A nanobody against SecB, mutation by mutation

How can a few loops hold a surface that mixes oily side chains, exposed backbone and charges of both signs? That is the problem posed by this site on the preprotein translocase subunit SecB from Bacteroidales, where strands, loops and a stretch of helix meet. Any polar group that a binder covers gives up some of its water and needs a suitable partner in return.

The target sequence is: MQEAAFKLDEYRFTKASLDFTLPSDAGLMLSFNPQGVFNQAQARYELTFDVMITCKETDALVVGVSCVASFSFENVHKLSDIPDYFYPNSIAILFPYIRAFVSTMSLQANIQPILLPTVNLIGLTDDLKNNTKVSD

The starting nanobody is: EVQLVESGGGLVKPGGSLRLSCAASGFTLRTYSNFWFRQAPGKEREFVSAIGIFGDTDYADSVKGRFTISRDNAKNSLYLQMNSLRAEDTAVYYCVTARYTYEGRREYWGQGTLVTVSS

All structures and binding effects here come from computation, not experiment. Residues are numbered sequentially along each chain, without an antibody numbering scheme. Mutations are always in the nanobody, and each variant is compared with the parent sequence, meaning the best design so far.

Ile53 in CDR2 rests against the target's Met52, so what does Ile53→His do? The variant ranks lower, and no reliable model of its complex emerges. A polar ring is probably a poorer neighbor for methionine than a hydrocarbon chain is.

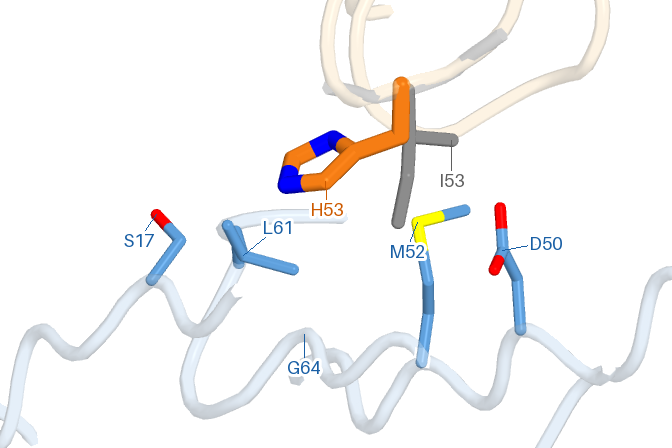
Ile53→His, with the old side chain gray, the new one orange and target residues, including Met52 and Leu61, blue. In every panel, a dashed line is a polar contact in that particular model; the text counts only contacts that most of the models share.

Phe54 in CDR2 lies across the target's Lys15, Ala16, Asp50, Gly64, Val65 and Ser66, while Arg105 in CDR3 forms a salt bridge with the target's Asp127. How does Phe54→Trp/Arg105→Tyr fare? It is predicted to impair binding. Its placement is uncertain, and the cause could be the larger ring, the lost charge or both.

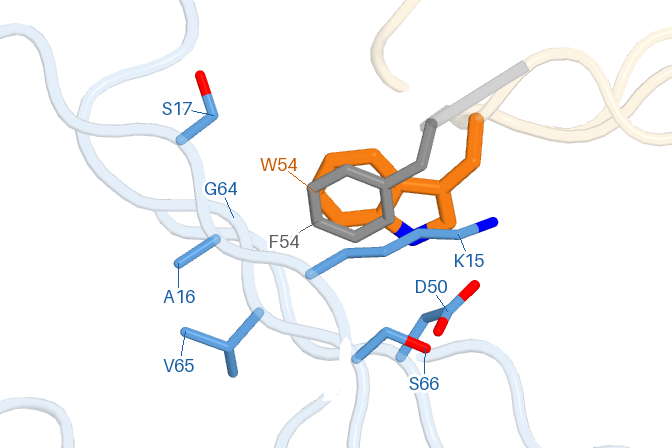
Phe54→Trp among target residues including Lys15, Asp50 and Val65.

Can the same patch of target strands accept the smaller step Phe54→Tyr? This variant is inferior by the score and has no dependable bound structure. Only a hydroxyl is added, which suggests that the patch lacks either room or a hydrogen-bond partner for it.

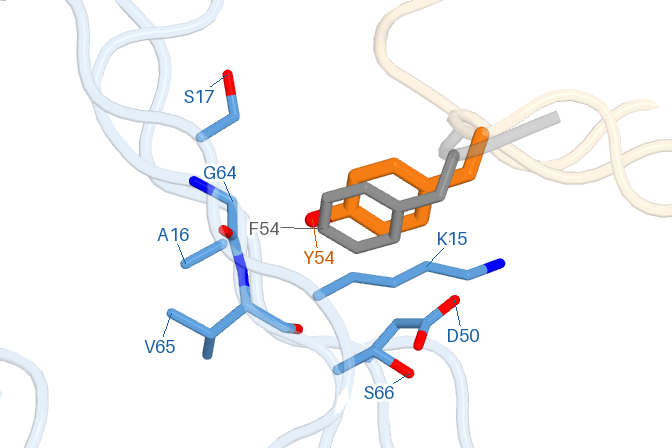
Phe54→Tyr near the target's Ala16, Asp50 and Ser66.

Arg99 in CDR3 touches the target's Ser31 and pairs with its Asp59. What follows from Arg99→Leu? The variant is expected to be a weaker binder. Its contacts are unresolved, but leucine cannot form the salt bridge, a plausible reason for the loss.

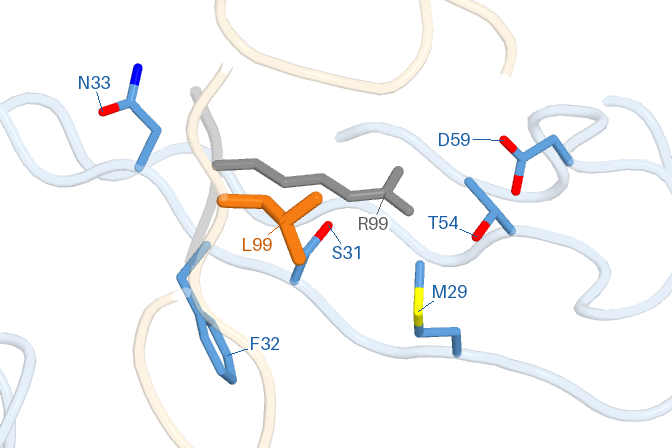
Arg99→Leu with the target's Ser31, Thr54 and Asp59.

The ring of Phe54 touches both Asp50 and Lys15 of the target. What happens with a positive charge there, in Phe54→Lys? The design ranks worse and cannot be placed with confidence. Together with the tyrosine result, this suggests that the patch prefers a flat, nonpolar ring despite its charged residues.

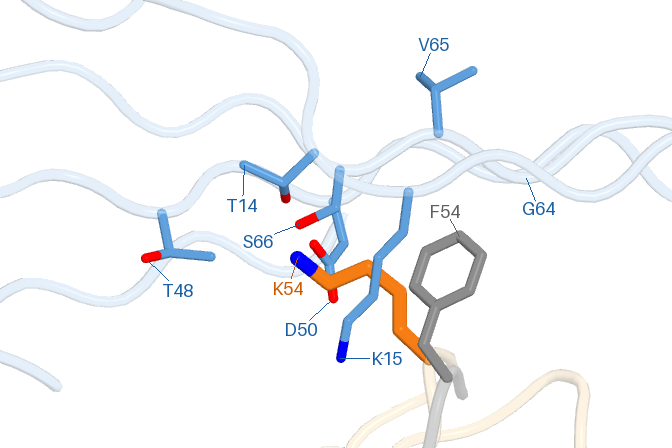
Phe54→Lys, laid onto the parent's pose, near the target's Lys15 and Asp50.

Tyr100 in CDR3 makes a backbone-to-backbone hydrogen bond with the target's Phe32 and leans on Gly123 and Leu124 of the target helix, where Arg105 meets Asp127. What is the effect of Tyr100→Val/Arg105→Asn? The pair ranks lower, leaving the starting design as the parent sequence. No trustworthy pose is available; reduced packing and the lost salt bridge could each contribute.

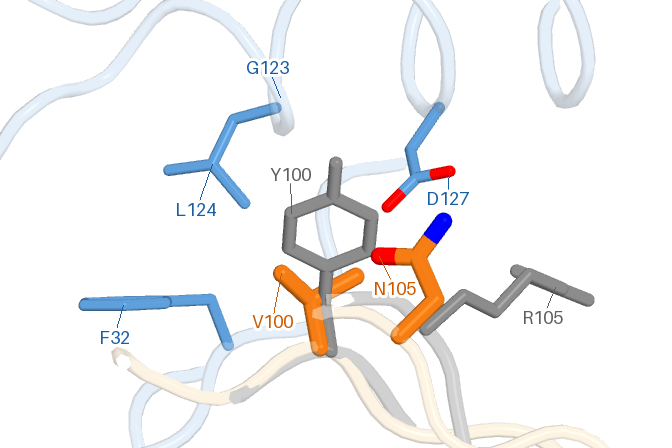
Tyr100→Val/Arg105→Asn beside the target's Phe32, Gly123, Leu124 and Asp127.

Ser33 in CDR1 hydrogen-bonds to the target's Asn33. Does Ser33→Pro matter? The ranking is essentially unchanged, and serine stays. Proline sits against Asn33 without the hydrogen bond, and other contacts shift: for example, the nanobody's Tyr32 replaces its Thr31 in bonding to the target's Asp59. Gains and losses may cancel.

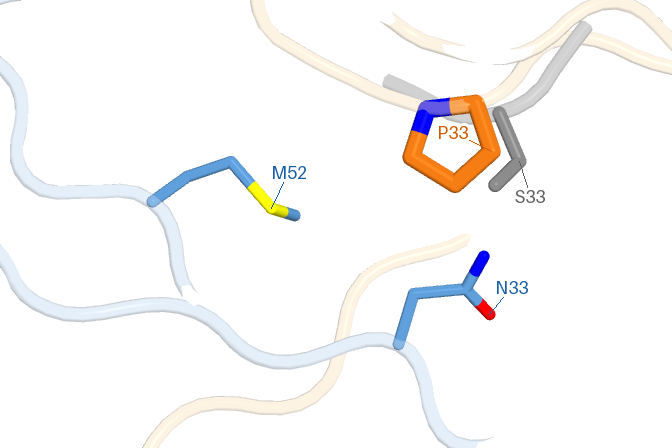
Ser33→Pro with the target's Asn33 and Met52.

What if the ring lying on the target's Gly123 and Leu124 is exchanged through Tyr100→Arg? The mutation is predicted to improve binding and enters the parent sequence. Arginine keeps the backbone bond to the target's Phe32, lies along Leu124 and forms a salt bridge with Asp127. Nearby, the nanobody's Tyr102 gains a backbone bond to the target's Leu30. The charge may help, but so may a flexible chain that fits where a rigid ring sits less easily.

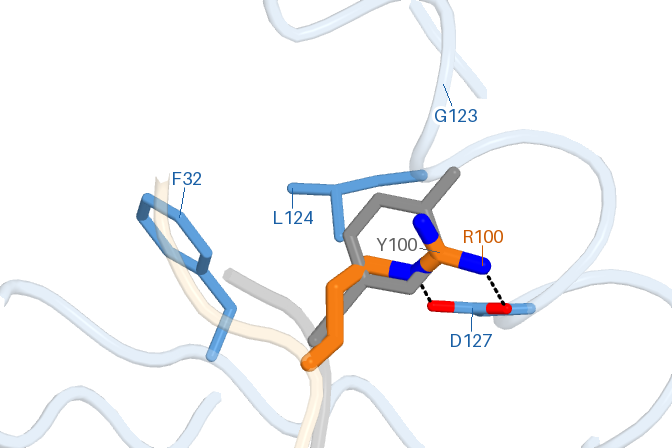
Tyr100→Arg with the target's Phe32, Gly123, Leu124 and Asp127.

Asp56 in CDR2 forms a salt bridge with the target's Lys15. How does the charge reversal Asp56→Lys compare? It ranks about level and is not kept. Lysine hydrogen-bonds to the target's Thr48, and the backbone of the nanobody's Phe54 bonds to Lys15. Either these compensate or the original bridge contributes little.

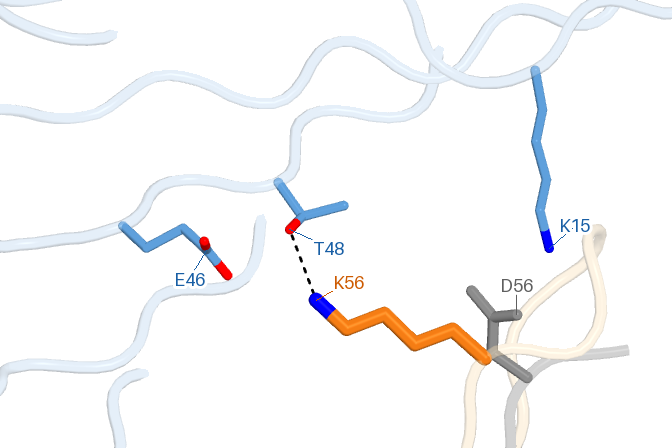
Asp56→Lys near the target's Lys15, Glu46 and Thr48.

Thr101 in CDR3 contacts the target's Met29. What does Thr101→Ile bring? The variant is far inferior by the score. Without a reliable complex, contacts cannot explain this, though isoleucine may be too long for the space.

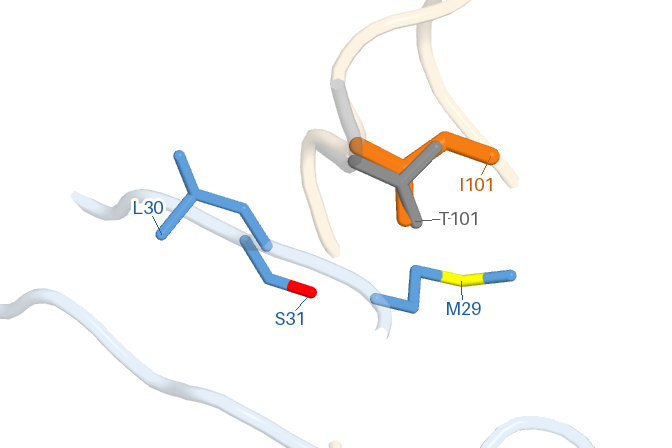
Thr101→Ile beside the target's Met29, Leu30 and Ser31.

Tyr32 in CDR1 only grazes the target's Asp59. Where does Tyr32→Arg rank? It ranks far higher and becomes the parent sequence. Arg32 forms a salt bridge with Asp59, joining the nanobody's Arg99 at that carboxylate. Turning a marginal contact into a charge pair probably outweighs the contacts lost elsewhere, including those between Tyr102 and the target's Leu30.

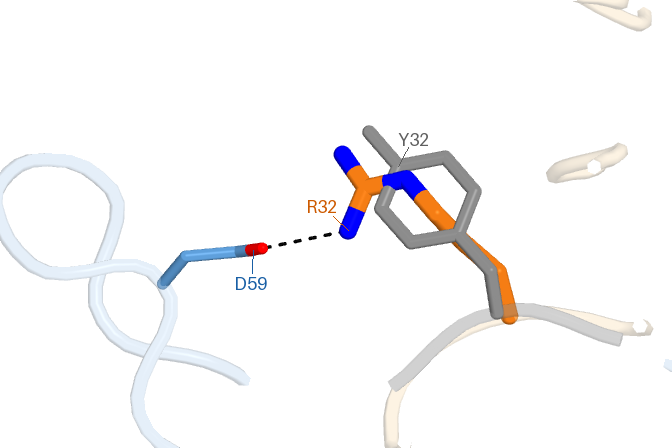
Tyr32→Arg with the target's Asp59.

Arg32 and Arg100 now pair with the target's Asp59 and Asp127, respectively. What comes of Arg32→His/Arg100→Tyr? A much weaker binder is expected, and its position on the target is unclear. Histidine is mostly neutral and tyrosine uncharged, so both salt bridges presumably go, but this variant cannot apportion the damage.

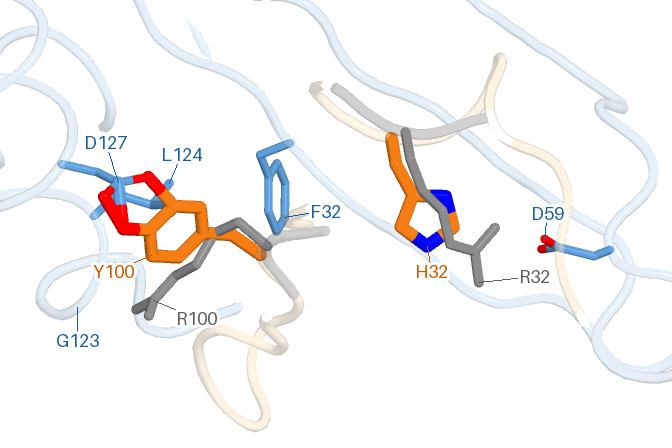
Arg32→His/Arg100→Tyr with target residues including Asp59 and Asp127.

Arg100 lies against the target helix, and Thr101 touches the target's Met29 and Ser31. How does Arg100→Tyr/Thr101→Asp do? It ranks far worse. Tyrosine retains the packing and the backbone bond to the target's Phe32, but loses the salt bridge to Asp127 and a hydrogen bond to the backbone of Gly123. The new aspartate hardly reaches the target strand. Either mutation could be responsible.

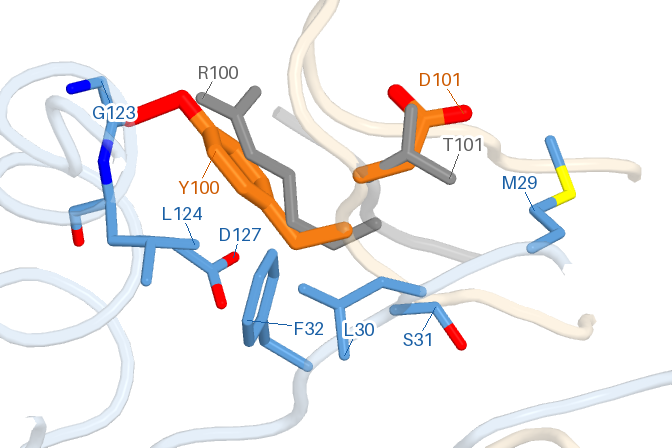
Arg100→Tyr/Thr101→Asp near the target's Met29, Ser31, Phe32 and Asp127.

What about Thr101→Val, which trades a hydroxyl for a methyl beside the target's Met29 and Ser31? Predicted binding is about the same, so threonine remains. Valine keeps the Met29 contact, while the nanobody's Arg105 loses its bridge to the target's Asp127. Valine matches threonine in size and isoleucine exceeds it, so bulk seems to matter more here than the hydroxyl.

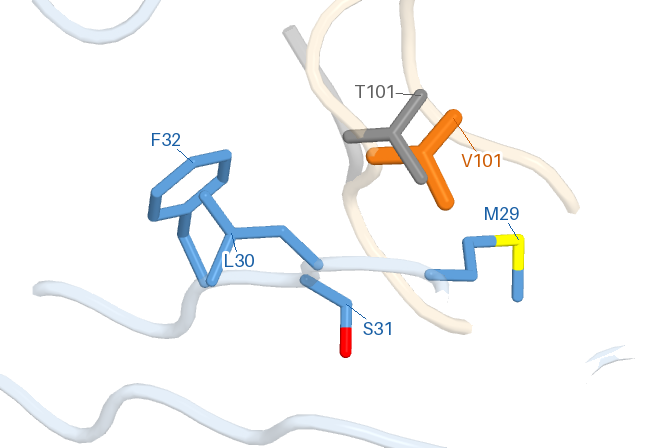
Thr101→Val alongside target residues Met29 through Phe32.

Arg100 bonds to the target's Phe32, Gly123 and Asp127. What does Arg100→Tyr do alone, with Arg32 present? It is predicted to impair binding greatly. Tyrosine keeps the Phe32 backbone bond and finds the target's Pro34 and Asn131, but leaves Gly123 and Leu124, and both salt bridges to Asp127 disappear. The ring seems to suit this helix poorly, and this mutation could by itself account for the large drops in both double variants containing it.

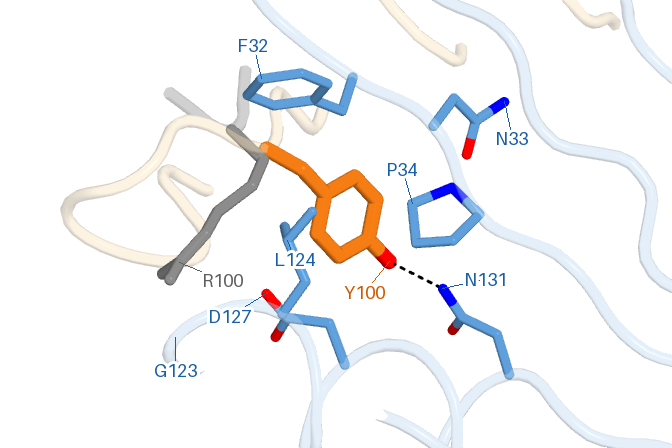
Arg100→Tyr among target residues including Phe32, Pro34, Asp127 and Asn131.

Thr28 in CDR1 bonds through its backbone to the target's Asp59, and Tyr102 in CDR3 now just brushes the target's Phe32 and Val119. What results from Thr28→Leu/Tyr102→Ile? The variant is superior by the score, and both mutations are carried forward. Leucine keeps the backbone bond and adds packing against Asp59, while isoleucine settles on Phe32 and Val119. Closer packing is the likely benefit, although neither mutation can be credited separately.

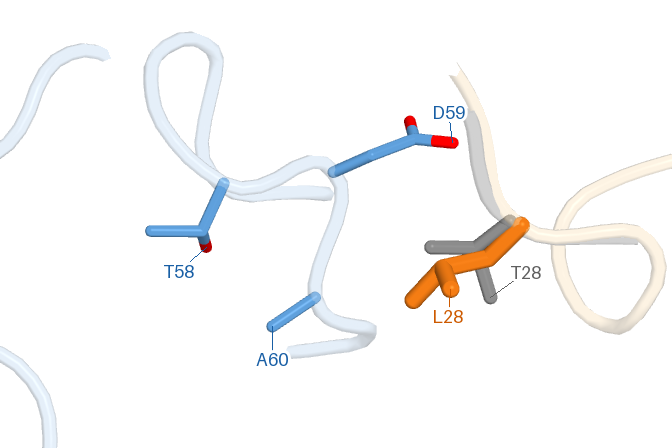
Thr28→Leu beside the target's Thr58, Asp59 and Ala60.

With Leu28 resting on the target's Asp59, does Leu28→Tyr make a difference? The two designs rank alike, and leucine is retained. Tyrosine preserves the backbone bond and the packing and also reaches the target's Ala60, suggesting room for a larger side chain but little reward for one.

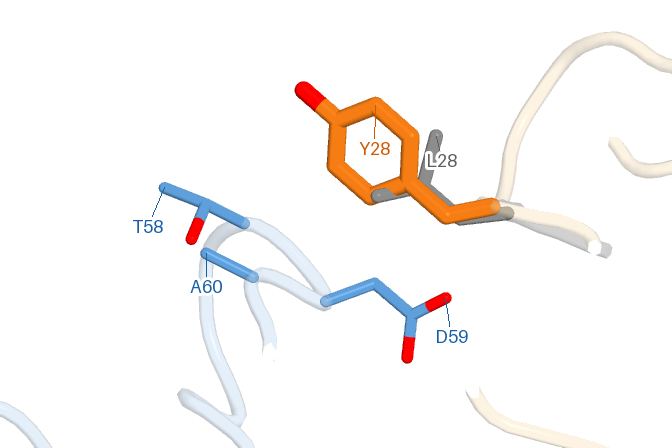
Leu28→Tyr beside the target's Thr58, Asp59 and Ala60.

Arg100 lies on the target's Leu124, hydrogen-bonds to Gly123 and pairs with Asp127. How does Arg100→Leu fare? It roughly ties with the parent sequence, which stays in place. Leucine keeps the backbone bond to the target's Phe32 and nestles against Phe32, Pro34, Leu124 and Asp127. The charge is therefore apparently dispensable: good aliphatic packing may substitute for it in a way that tyrosine's ring does not.

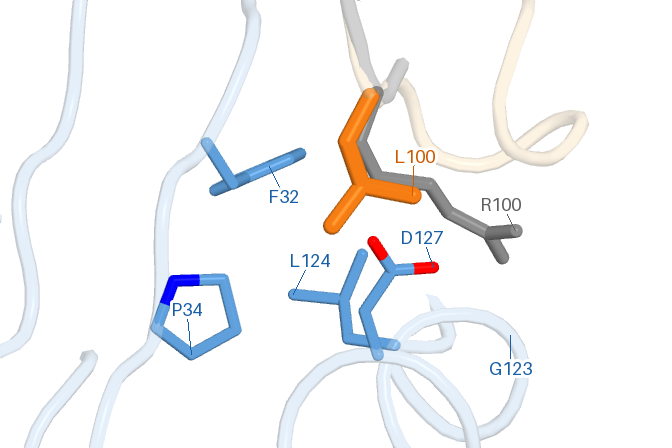
Arg100→Leu with the target's Phe32, Pro34, Leu124 and Asp127.

The best design overall carries Thr28→Leu/Tyr32→Arg/Tyr100→Arg/Tyr102→Ile and ranks far higher than the start, with a confidently modelled interface.

Its sequence is: EVQLVESGGGLVKPGGSLRLSCAASGFLLRTRSNFWFRQAPGKEREFVSAIGIFGDTDYADSVKGRFTISRDNAKNSLYLQMNSLRAEDTAVYYCVTARRTIEGRREYWGQGTLVTVSS

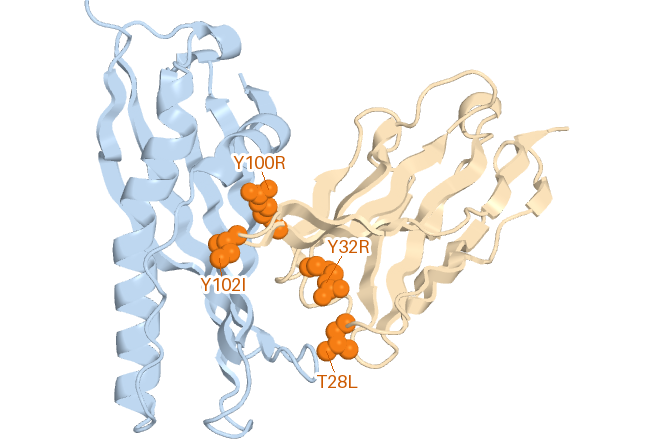
The whole final complex, with the target pale blue, the nanobody pale orange and side chains that differ from the start as orange spheres.

The predictions favor a binder that surrounds the target's Asp59 with arginines at positions 32 and 99, supported by hydrogen bonds from its own Thr31 and the backbone of position 28. On the target's strands they favor nonpolar side chains, Ile53 and Phe54. Facing the helix, position 100 does best with arginine or leucine while its backbone pairs with the target's Phe32, and position 101 suits something as small as threonine or valine. Leucine at 28 and isoleucine at 102 are favored as a pair, and positions 28, 33 and 56 each tolerate a quite different side chain. The choices to avoid, by these predictions, are histidine at 53, tyrosine or lysine at 54, leucine at 99, tyrosine at 32 or 100, and isoleucine at 101.